# Reading a nanobody interface through its mutants

The target is an RNA-binding protein from Thiomicrospira, or possibly one domain of it.

Target sequence: MTTLTKTQLKYLKGLGHHLNPVILVGAQGITDNLLKELNNALSHHELIKIKIAHDDRDARRAMNDEILTASKAQLVGAIGKTFILYRTNPKEPKISLPR

Starting nanobody, numbered sequentially: QVQLVESGGGLVQAGDSLRLSCAASGRTFNVFAMGWFRQALGKEREFVAVINGNGDRTYYTDSVKGRFTISRDNAKNTVYLQMNSLKPEDTAVYYCARMRIFTEDGKWRPGSAAYWGQGTQVTVSS

A model of the two together, with the target as the first chain:
Amino acid sequence: MTTLTKTQLKYLKGLGHHLNPVILVGAQGITDNLLKELNNALSHHELIKIKIAHDDRDARRAMNDEILTASKAQLVGAIGKTFILYRTNPKEPKISLPR
Amino acid sequence: QVQLVESGGGLVQAGDSLRLSCAASGRTFNVFAMGWFRQALGKEREFVAVINGNGDRTYYTDSVKGRFTISRDNAKNTVYLQMNSLKPEDTAVYYCARMRIFTEDGKWRPGSAAYWGQGTQVTVSS
Repeated sequence: MTTLTKTQLKYLKGLGHHLNPVILVGAQGITDNLLKELNNALSHHELIKIKIAHDDRDARRAMNDEILTASKAQLVGAIGKTFILYRTNPKEPKISLPR
Repeated sequence: QVQLVESGGGLVQAGDSLRLSCAASGRTFNVFAMGWFRQALGKEREFVAVINGNGDRTYYTDSVKGRFTISRDNAKNTVYLQMNSLKPEDTAVYYCARMRIFTEDGKWRPGSAAYWGQGTQVTVSS
């Protein structure tokens, strides 16, 4: 996975702003079923928004970091309890990134 | 950055009990599953027990089920392994792990862990 440029991140963040969260990370935390759901969503959309329903910001960041590691996604933006994640699907690209 | 420190290991006789403790650093302890793994001399590290973040779900490897109990105290950032009816086959270095993923099918592997402790030796003589 190549590192996104600053221009590409801003572009993706703009697209992601309009998204509704498609994954809720709740009381059961990061489960294998959650990751299956997440991987399917990333493969279909490449850019998704997730919500981590935990009150502590350090806990939300730590959980998102583990999600990024497990899914090989990149963080595009974070607002409150929501996080915008990006992972390209090289077999069926959906999003054309600017230079 | 997460630090895990195990304690409570030692040399005991078959049939004895031991309680292992694992102290974890940081404020995020309660959101992650914690596990115990063990590695006997010349063997691969293997799963022993796991507990989810809030402590209401646990899994054990078959050879310890009914004898070992995993528990956690989120106020003290500590996970425990109570080991009863110890057997020579339980001899190993026991490692505490913070899990990246809680596997709902109960099949746990060392690769599911994000952070490891240094280990504590448990030796059970016959």

Every structure and binding effect here comes from computation, and none has been measured.

## The CDR1 and CDR3 contacts

What happens when F32P puts a proline into the binder's CDR1?

Result: The mutation is expected to reduce affinity greatly. Phe32 rests against Ala62, Met63 and Glu66 on a target helix, whereas the mutant cannot be placed reliably on the target. Proline removes the aromatic ring and restricts the backbone, and either change could be responsible.

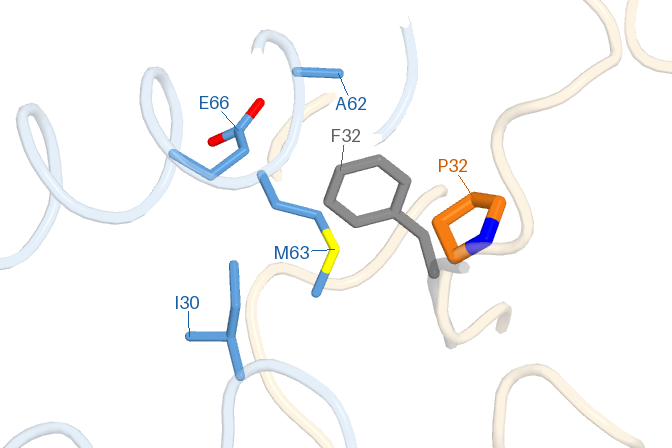
F32P is overlaid on the earlier pose near target Ile30, Ala62, Met63 and Glu66, with the old side chain gray, the new one orange and target residues blue. Each close-up shows one of several predicted models, with close polar atoms joined by dashes; the text follows the consensus of the predictions, so the two can differ.

How does proline fare in CDR3, as E104P?

Result: A large drop in affinity is predicted, so the starting sequence remains the working design. Glu104 lies against target Thr31 and Asn33 and hydrogen-bonds to Asn33. It also has a backbone hydrogen bond with target Asp32, despite their like charges. The mutant has no dependable binding geometry, perhaps because proline cannot reproduce this polar network.

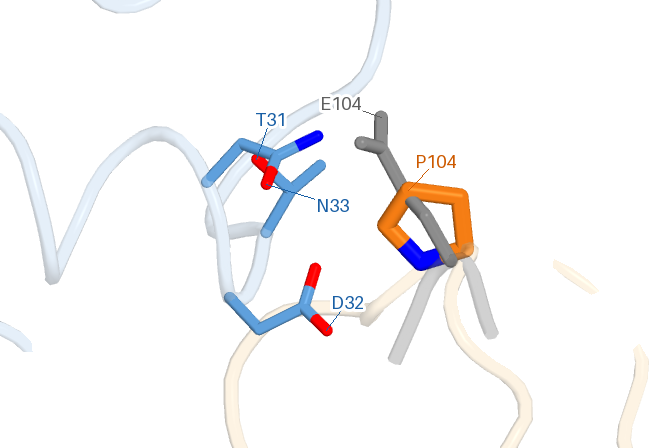
E104P is overlaid on the earlier pose beside target Thr31, Asp32 and Asn33.

What comes of G53Q/I101F, which enlarges a residue in each of CDR2 and CDR3?

Result: The pair is expected to enhance affinity and is carried into the working design. Gly53 has no lasting contact, but Gln53 hydrogen-bonds to the backbone of target Ala27, in a loop. Phe101 keeps the packing of Ile101 against target Thr31 and Leu35 and extends it to Ile30 and Asp32. Binder Thr28 and Arg100 lose their packing against target Ala59 and Glu66, respectively. Either mutation, or both, could supply the gain.

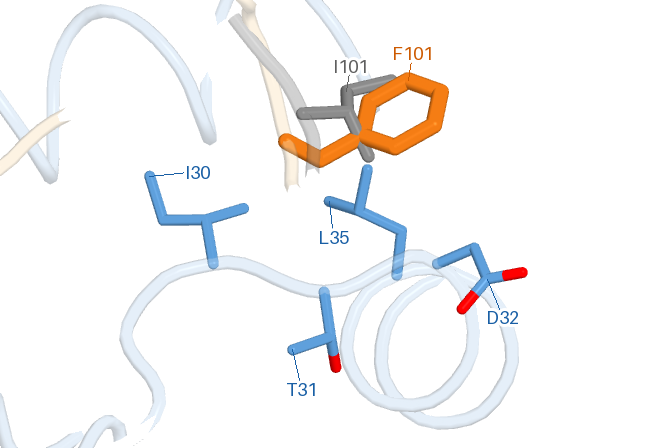
I101F is shown with target Ile30, Thr31, Asp32 and Leu35.

What if F32L/F102S replaces a phenylalanine in both CDR1 and CDR3?

Result: Predicted affinity falls steeply. In the working design, Phe32 covers target Ala62, Met63 and Glu66, while the backbone of Phe102 hydrogen-bonds to the backbone of target Ile30 and Asp32. The mutant yields no trustworthy complex, so the loss cannot be traced to either site.

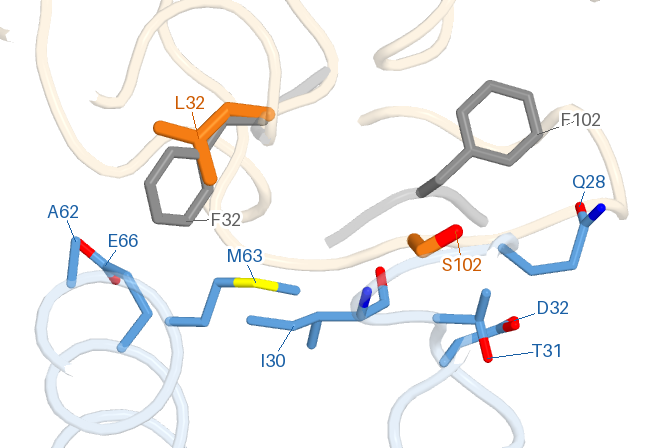
F32L/F102S is overlaid on the earlier pose with target Gln28, Ile30, Thr31, Asp32, Ala62, Met63 and Glu66.

## Along CDR3

How does the binder respond to asparagines at two CDR3 positions, F101N/D105N?

Result: This mutant is expected to reduce affinity sharply. Asn101 still meets target Ile30 and Leu35, but gives up the ring's packing against Thr31 and Asp32 while gaining a hydrogen bond to Asp32. Asn105 removes a negative charge near target Asp32 and makes no stable contact. Binder Thr103 also parts from Asp32, and Glu104 loses its Thr31 packing and its backbone hydrogen bond. This wider loosening may outweigh any relief of repulsion.

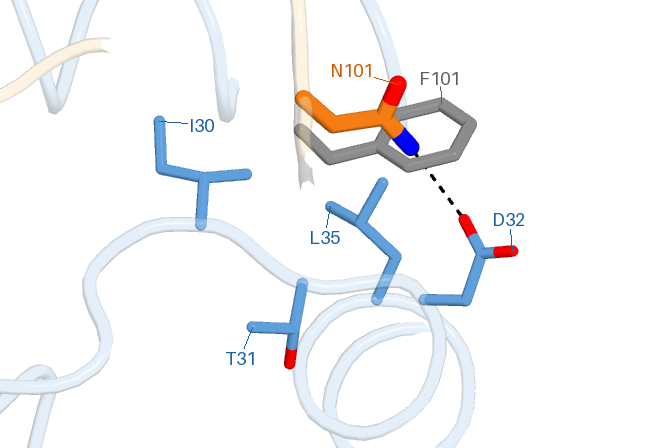
F101N is shown with target Ile30, Thr31, Asp32 and Leu35.

What does removing a hydroxyl at the end of CDR3, Y115F, do?

Result: Affinity is expected to stay about the same, and the mutation is not kept. Tyr115 only grazes target Glu66, and Phe115 has no persistent contact, so the hydroxyl probably contributes little.

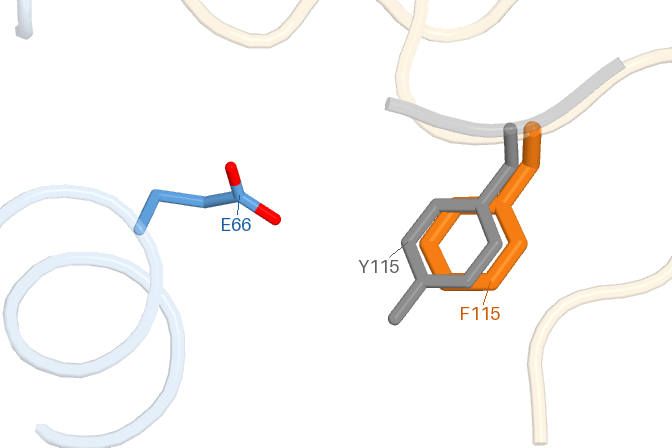
Y115F is shown with target Glu66.

And what of trimming a side chain within CDR3, T103A?

Result: The mutation is expected to enhance affinity, and it joins the working design. Thr103 presses against target Asp32, which Ala103 merely brushes. Binder Arg100 regains its packing against target Glu66, while binder Val31 loses contact with target Ala59. A smaller residue may let CDR3 settle more comfortably beside Asp32.

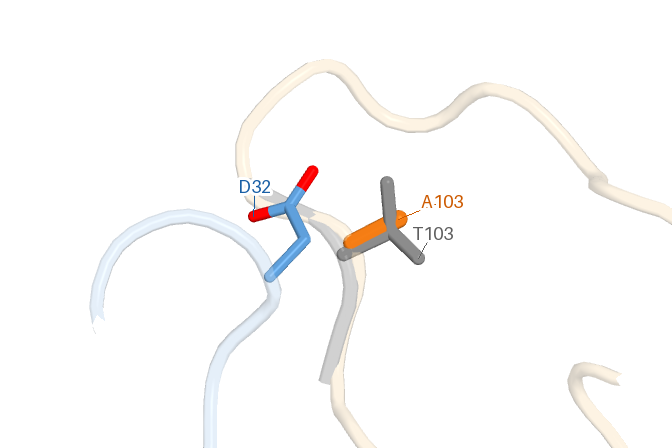
T103A is shown with target Asp32.

## CDR1 and the surface around target Asp32

Does the methyl group removed by A33G, in CDR1, make a difference?

Result: A33G is expected to reduce affinity. Neither alanine nor glycine holds a contact with the target here, so contacts do not explain the outcome. Glycine may make the backbone beside binder Phe32 more mobile.

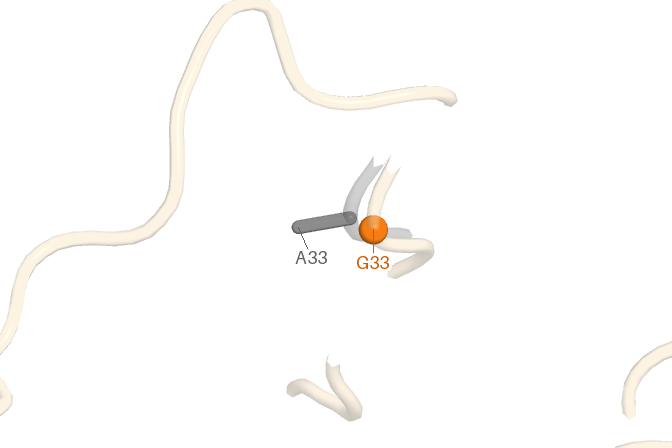
A33G is shown, with no target residue close enough to draw.

What follows from T28Y/F101Q, which adds a ring to CDR1 and takes one from CDR3?

Result: A large loss of affinity is expected. Thr28 sits against target Asp58 and Ala62, and Phe101 spans target Ile30, Thr31, Asp32 and Leu35, but the mutant's placement is too uncertain to assign contacts. Tyrosine might crowd the helix, or glutamine might suit the partly hydrophobic patch poorly.

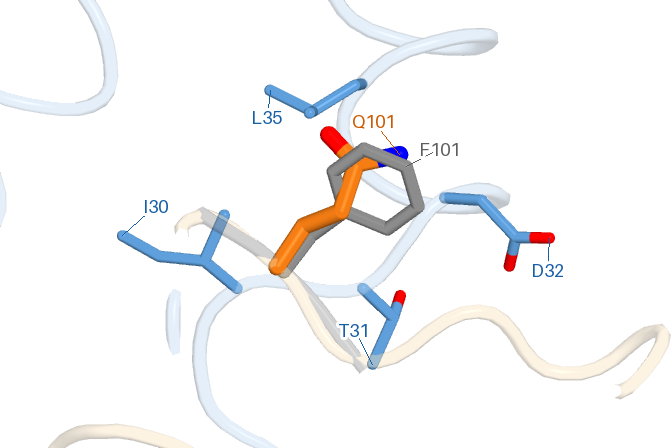
F101Q is shown with target Ile30, Thr31, Asp32 and Leu35.

What if D105E lengthens an acidic side chain in CDR3?

Result: Conservative as it looks, the mutation is expected to reduce affinity greatly. Asp105 already lies near the like charge of target Asp32, and no convincing complex emerges with Glu105. The longer side chain may worsen the repulsion or disturb the loop's shape.

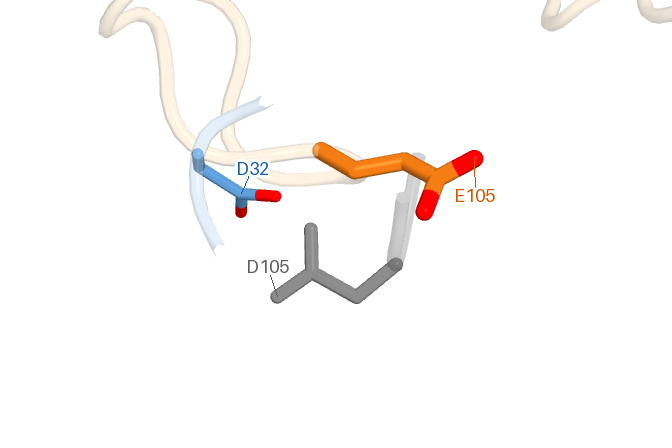
D105E is overlaid on the earlier pose beside target Asp32.

How do the smaller CDR3 side chains of F102L/E104D compare?

Result: Predicted affinity goes down. Leu102 preserves the backbone hydrogen bonds to target Ile30 and Asp32. Asp104 keeps its hold on target Asn33, but loses the packing and hydrogen bond to Thr31 and the backbone bond with Asp32. Binder Val31 regains target Ala59, and binder residues 104 and 105 no longer hold their charges near Asp32. The shorter reach of Asp104 is a plausible cause, although Leu102 may share the blame.

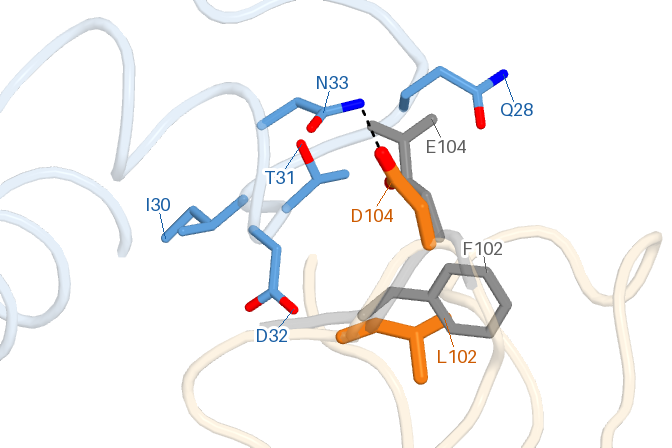
F102L/E104D is shown with target Gln28, Ile30, Thr31, Asp32 and Asn33.

What happens when F101I restores the original CDR3 residue?

Result: Little change in affinity is expected, and Phe101 stays. Ile101 loses target Ile30 but retains Thr31, Asp32 and Leu35. Binder Val31 picks up target Ala59, and binder Arg100 picks up target Thr69 and Ala70. Either hydrophobic residue seems to serve, which hints that Gln53 mattered in the earlier gain, though the binder has since acquired Ala103.

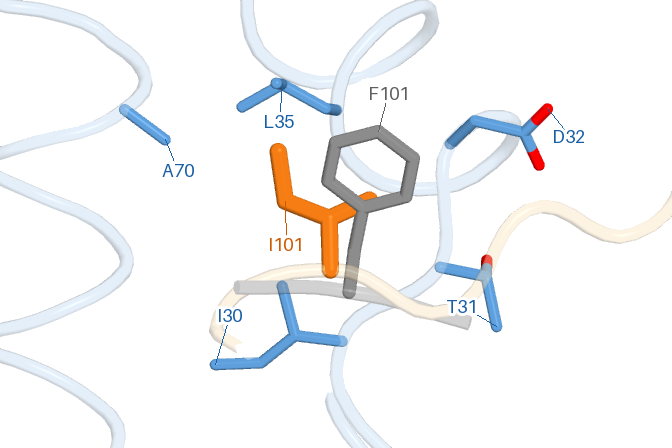
F101I is shown with target Ile30, Thr31, Asp32, Leu35 and Ala70.

## CDR2 and the target helix bearing Glu66

What is the effect of Q53N/A113V, a shorter amide in CDR2 with a bulkier residue in CDR3?

Result: Together they are expected to enhance affinity, and both enter the working design. Gln53 hydrogen-bonds to the backbone of target Ala27 and Gln28, while Asn53 keeps the Ala27 bond and lies against Gln28. Binder Val31 recovers target Ala59. Neither Ala113 nor Val113 has a lasting target contact, but an indirect effect on CDR3 is possible, so the credit cannot be divided.

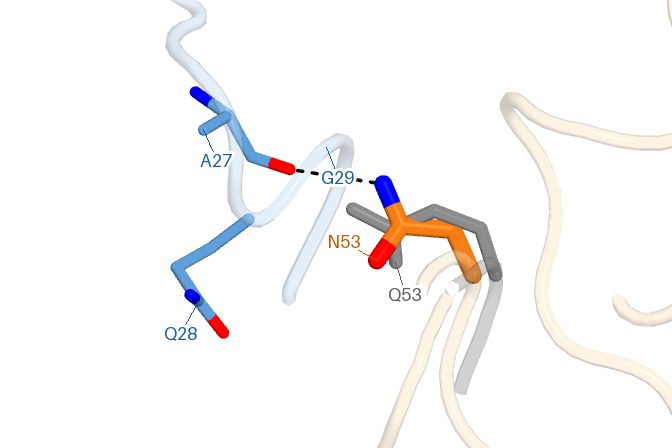
Q53N is shown with target Ala27, Gln28 and Gly29.

What does F32L do in CDR1 when made alone?

Result: It is expected to reduce affinity severely. Leu32 reaches target Glu66 but loses the ring's contacts with Ala62 and Met63, and the salt bridge from binder Arg27 to target Asp56 disappears. Hydrophobicity alone appears insufficient, and this helix surface probably needs the breadth of the ring.

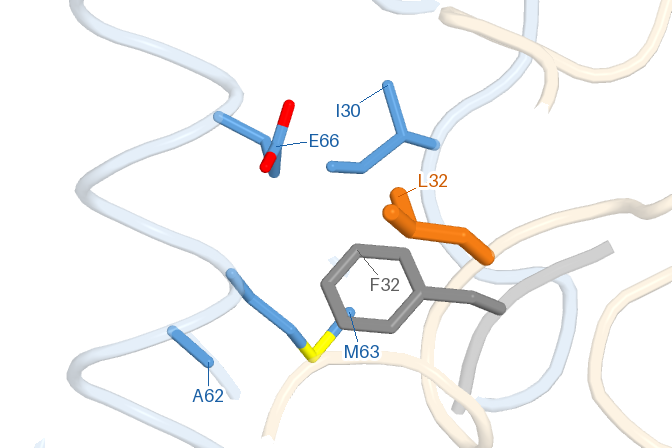
F32L is shown with target Ile30, Ala62, Met63 and Glu66.

Where does N52P/R100K lead, with a proline in CDR2 and a different positive residue in CDR3?

Result: The predicted affinity is much lower. Arg100 packs against target Glu66 and forms a salt bridge with it, whereas Lys100 only skims Ile30 and Glu66. Pro52 loses the faint contact of Asn52 with target Gln28, and binder Arg27 loses its bridge to target Asp56. Lysine may be a poor substitute for arginine's flat guanidinium group, but proline could also distort CDR2.

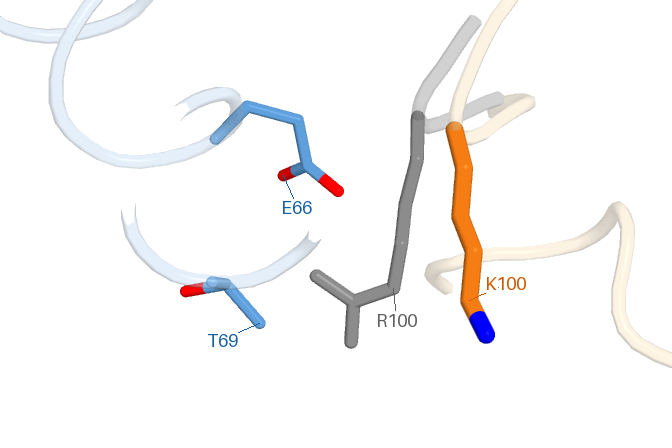
R100K is shown with target Glu66 and Thr69.

What if N53L makes the CDR2 contact nonpolar?

Result: Predicted affinity is essentially unchanged, and Asn53 stays. Leu53 gives up the hydrogen bond to target Ala27 and rests against Gln28 and Gly29. The binder's Asn52 and Asp56 gain hydrogen bonds to target Gln28, while its Arg27 loses the bridge to the target's Asp56. These gains and losses seem to cancel.

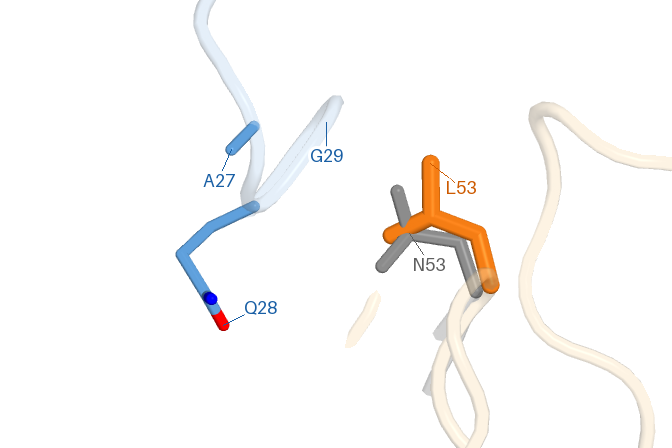
N53L is shown with target Ala27, Gln28 and Gly29.

How does CDR1 take an extra carbon, V31I?

Result: The mutation is expected to reduce affinity. Ile31 touches target His54, Ala59 and Met63 just as Val31 does, so the contacts leave the loss unexplained. The space may simply fit valine better.

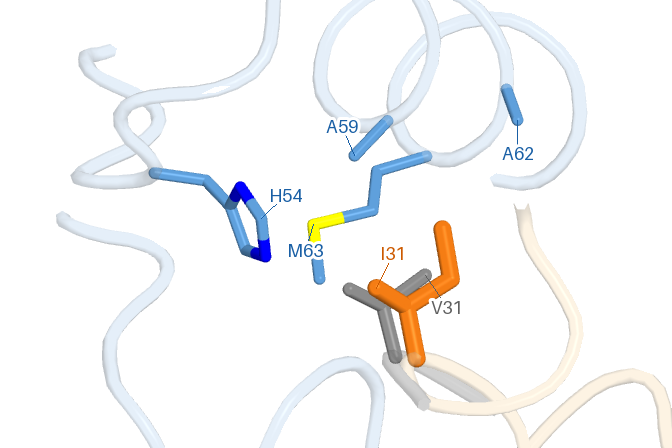
V31I is shown with target His54, Ala59, Ala62 and Met63.

## The whole interface

The best design carries G53N/I101F/T103A/A113V and is predicted to bind far better than the start, with a confidently modelled interface.

Final sequence: QVQLVESGGGLVQAGDSLRLSCAASGRTFNVFAMGWFRQALGKEREFVAVINNNGDRTYYTDSVKGRFTISRDNAKNTVYLQMNSLKPEDTAVYYCARMRFFAEDGKWRPGSVAYWGQGTQVTVSS

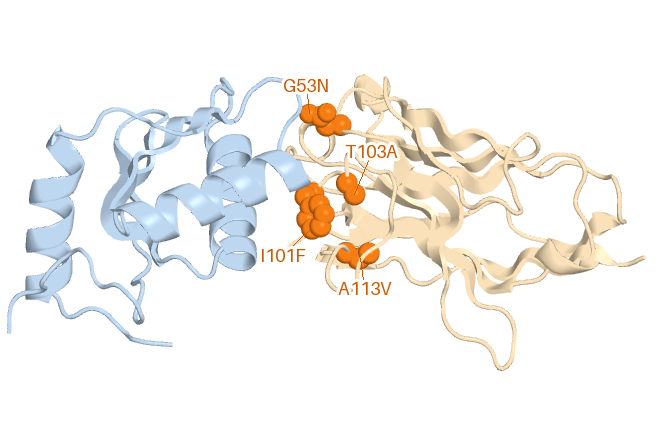
The final complex shows the target in pale blue and the binder in pale orange, with side chains that differ from the start as orange spheres.

What, then, does this target want? Along its Glu66 helix, the predictions favor an aromatic Phe32 on the binder, flanked by compact Val31 and Ala33. Binder Arg98 and Arg100 pair with target Glu66, and binder Arg27 with nearby target Asp56.

Around target Ile30 to Leu35, they favor a CDR3 with hydrophobic Phe or Ile at 101, backbone pairing at 102, a small Ala103 and the full reach of Glu104. By target Ala27 and Gln28, binder position 53 accepts either asparagine's hydrogen bond or leucine's packing, both in the company of Val113.

The predictions disfavor proline at binder positions 32 and 104, leucine at 32, glycine at 33, isoleucine at 31 and glutamate at 105. Polar amides at 101 and lysine at 100 also look risky, although each appears only alongside another mutation.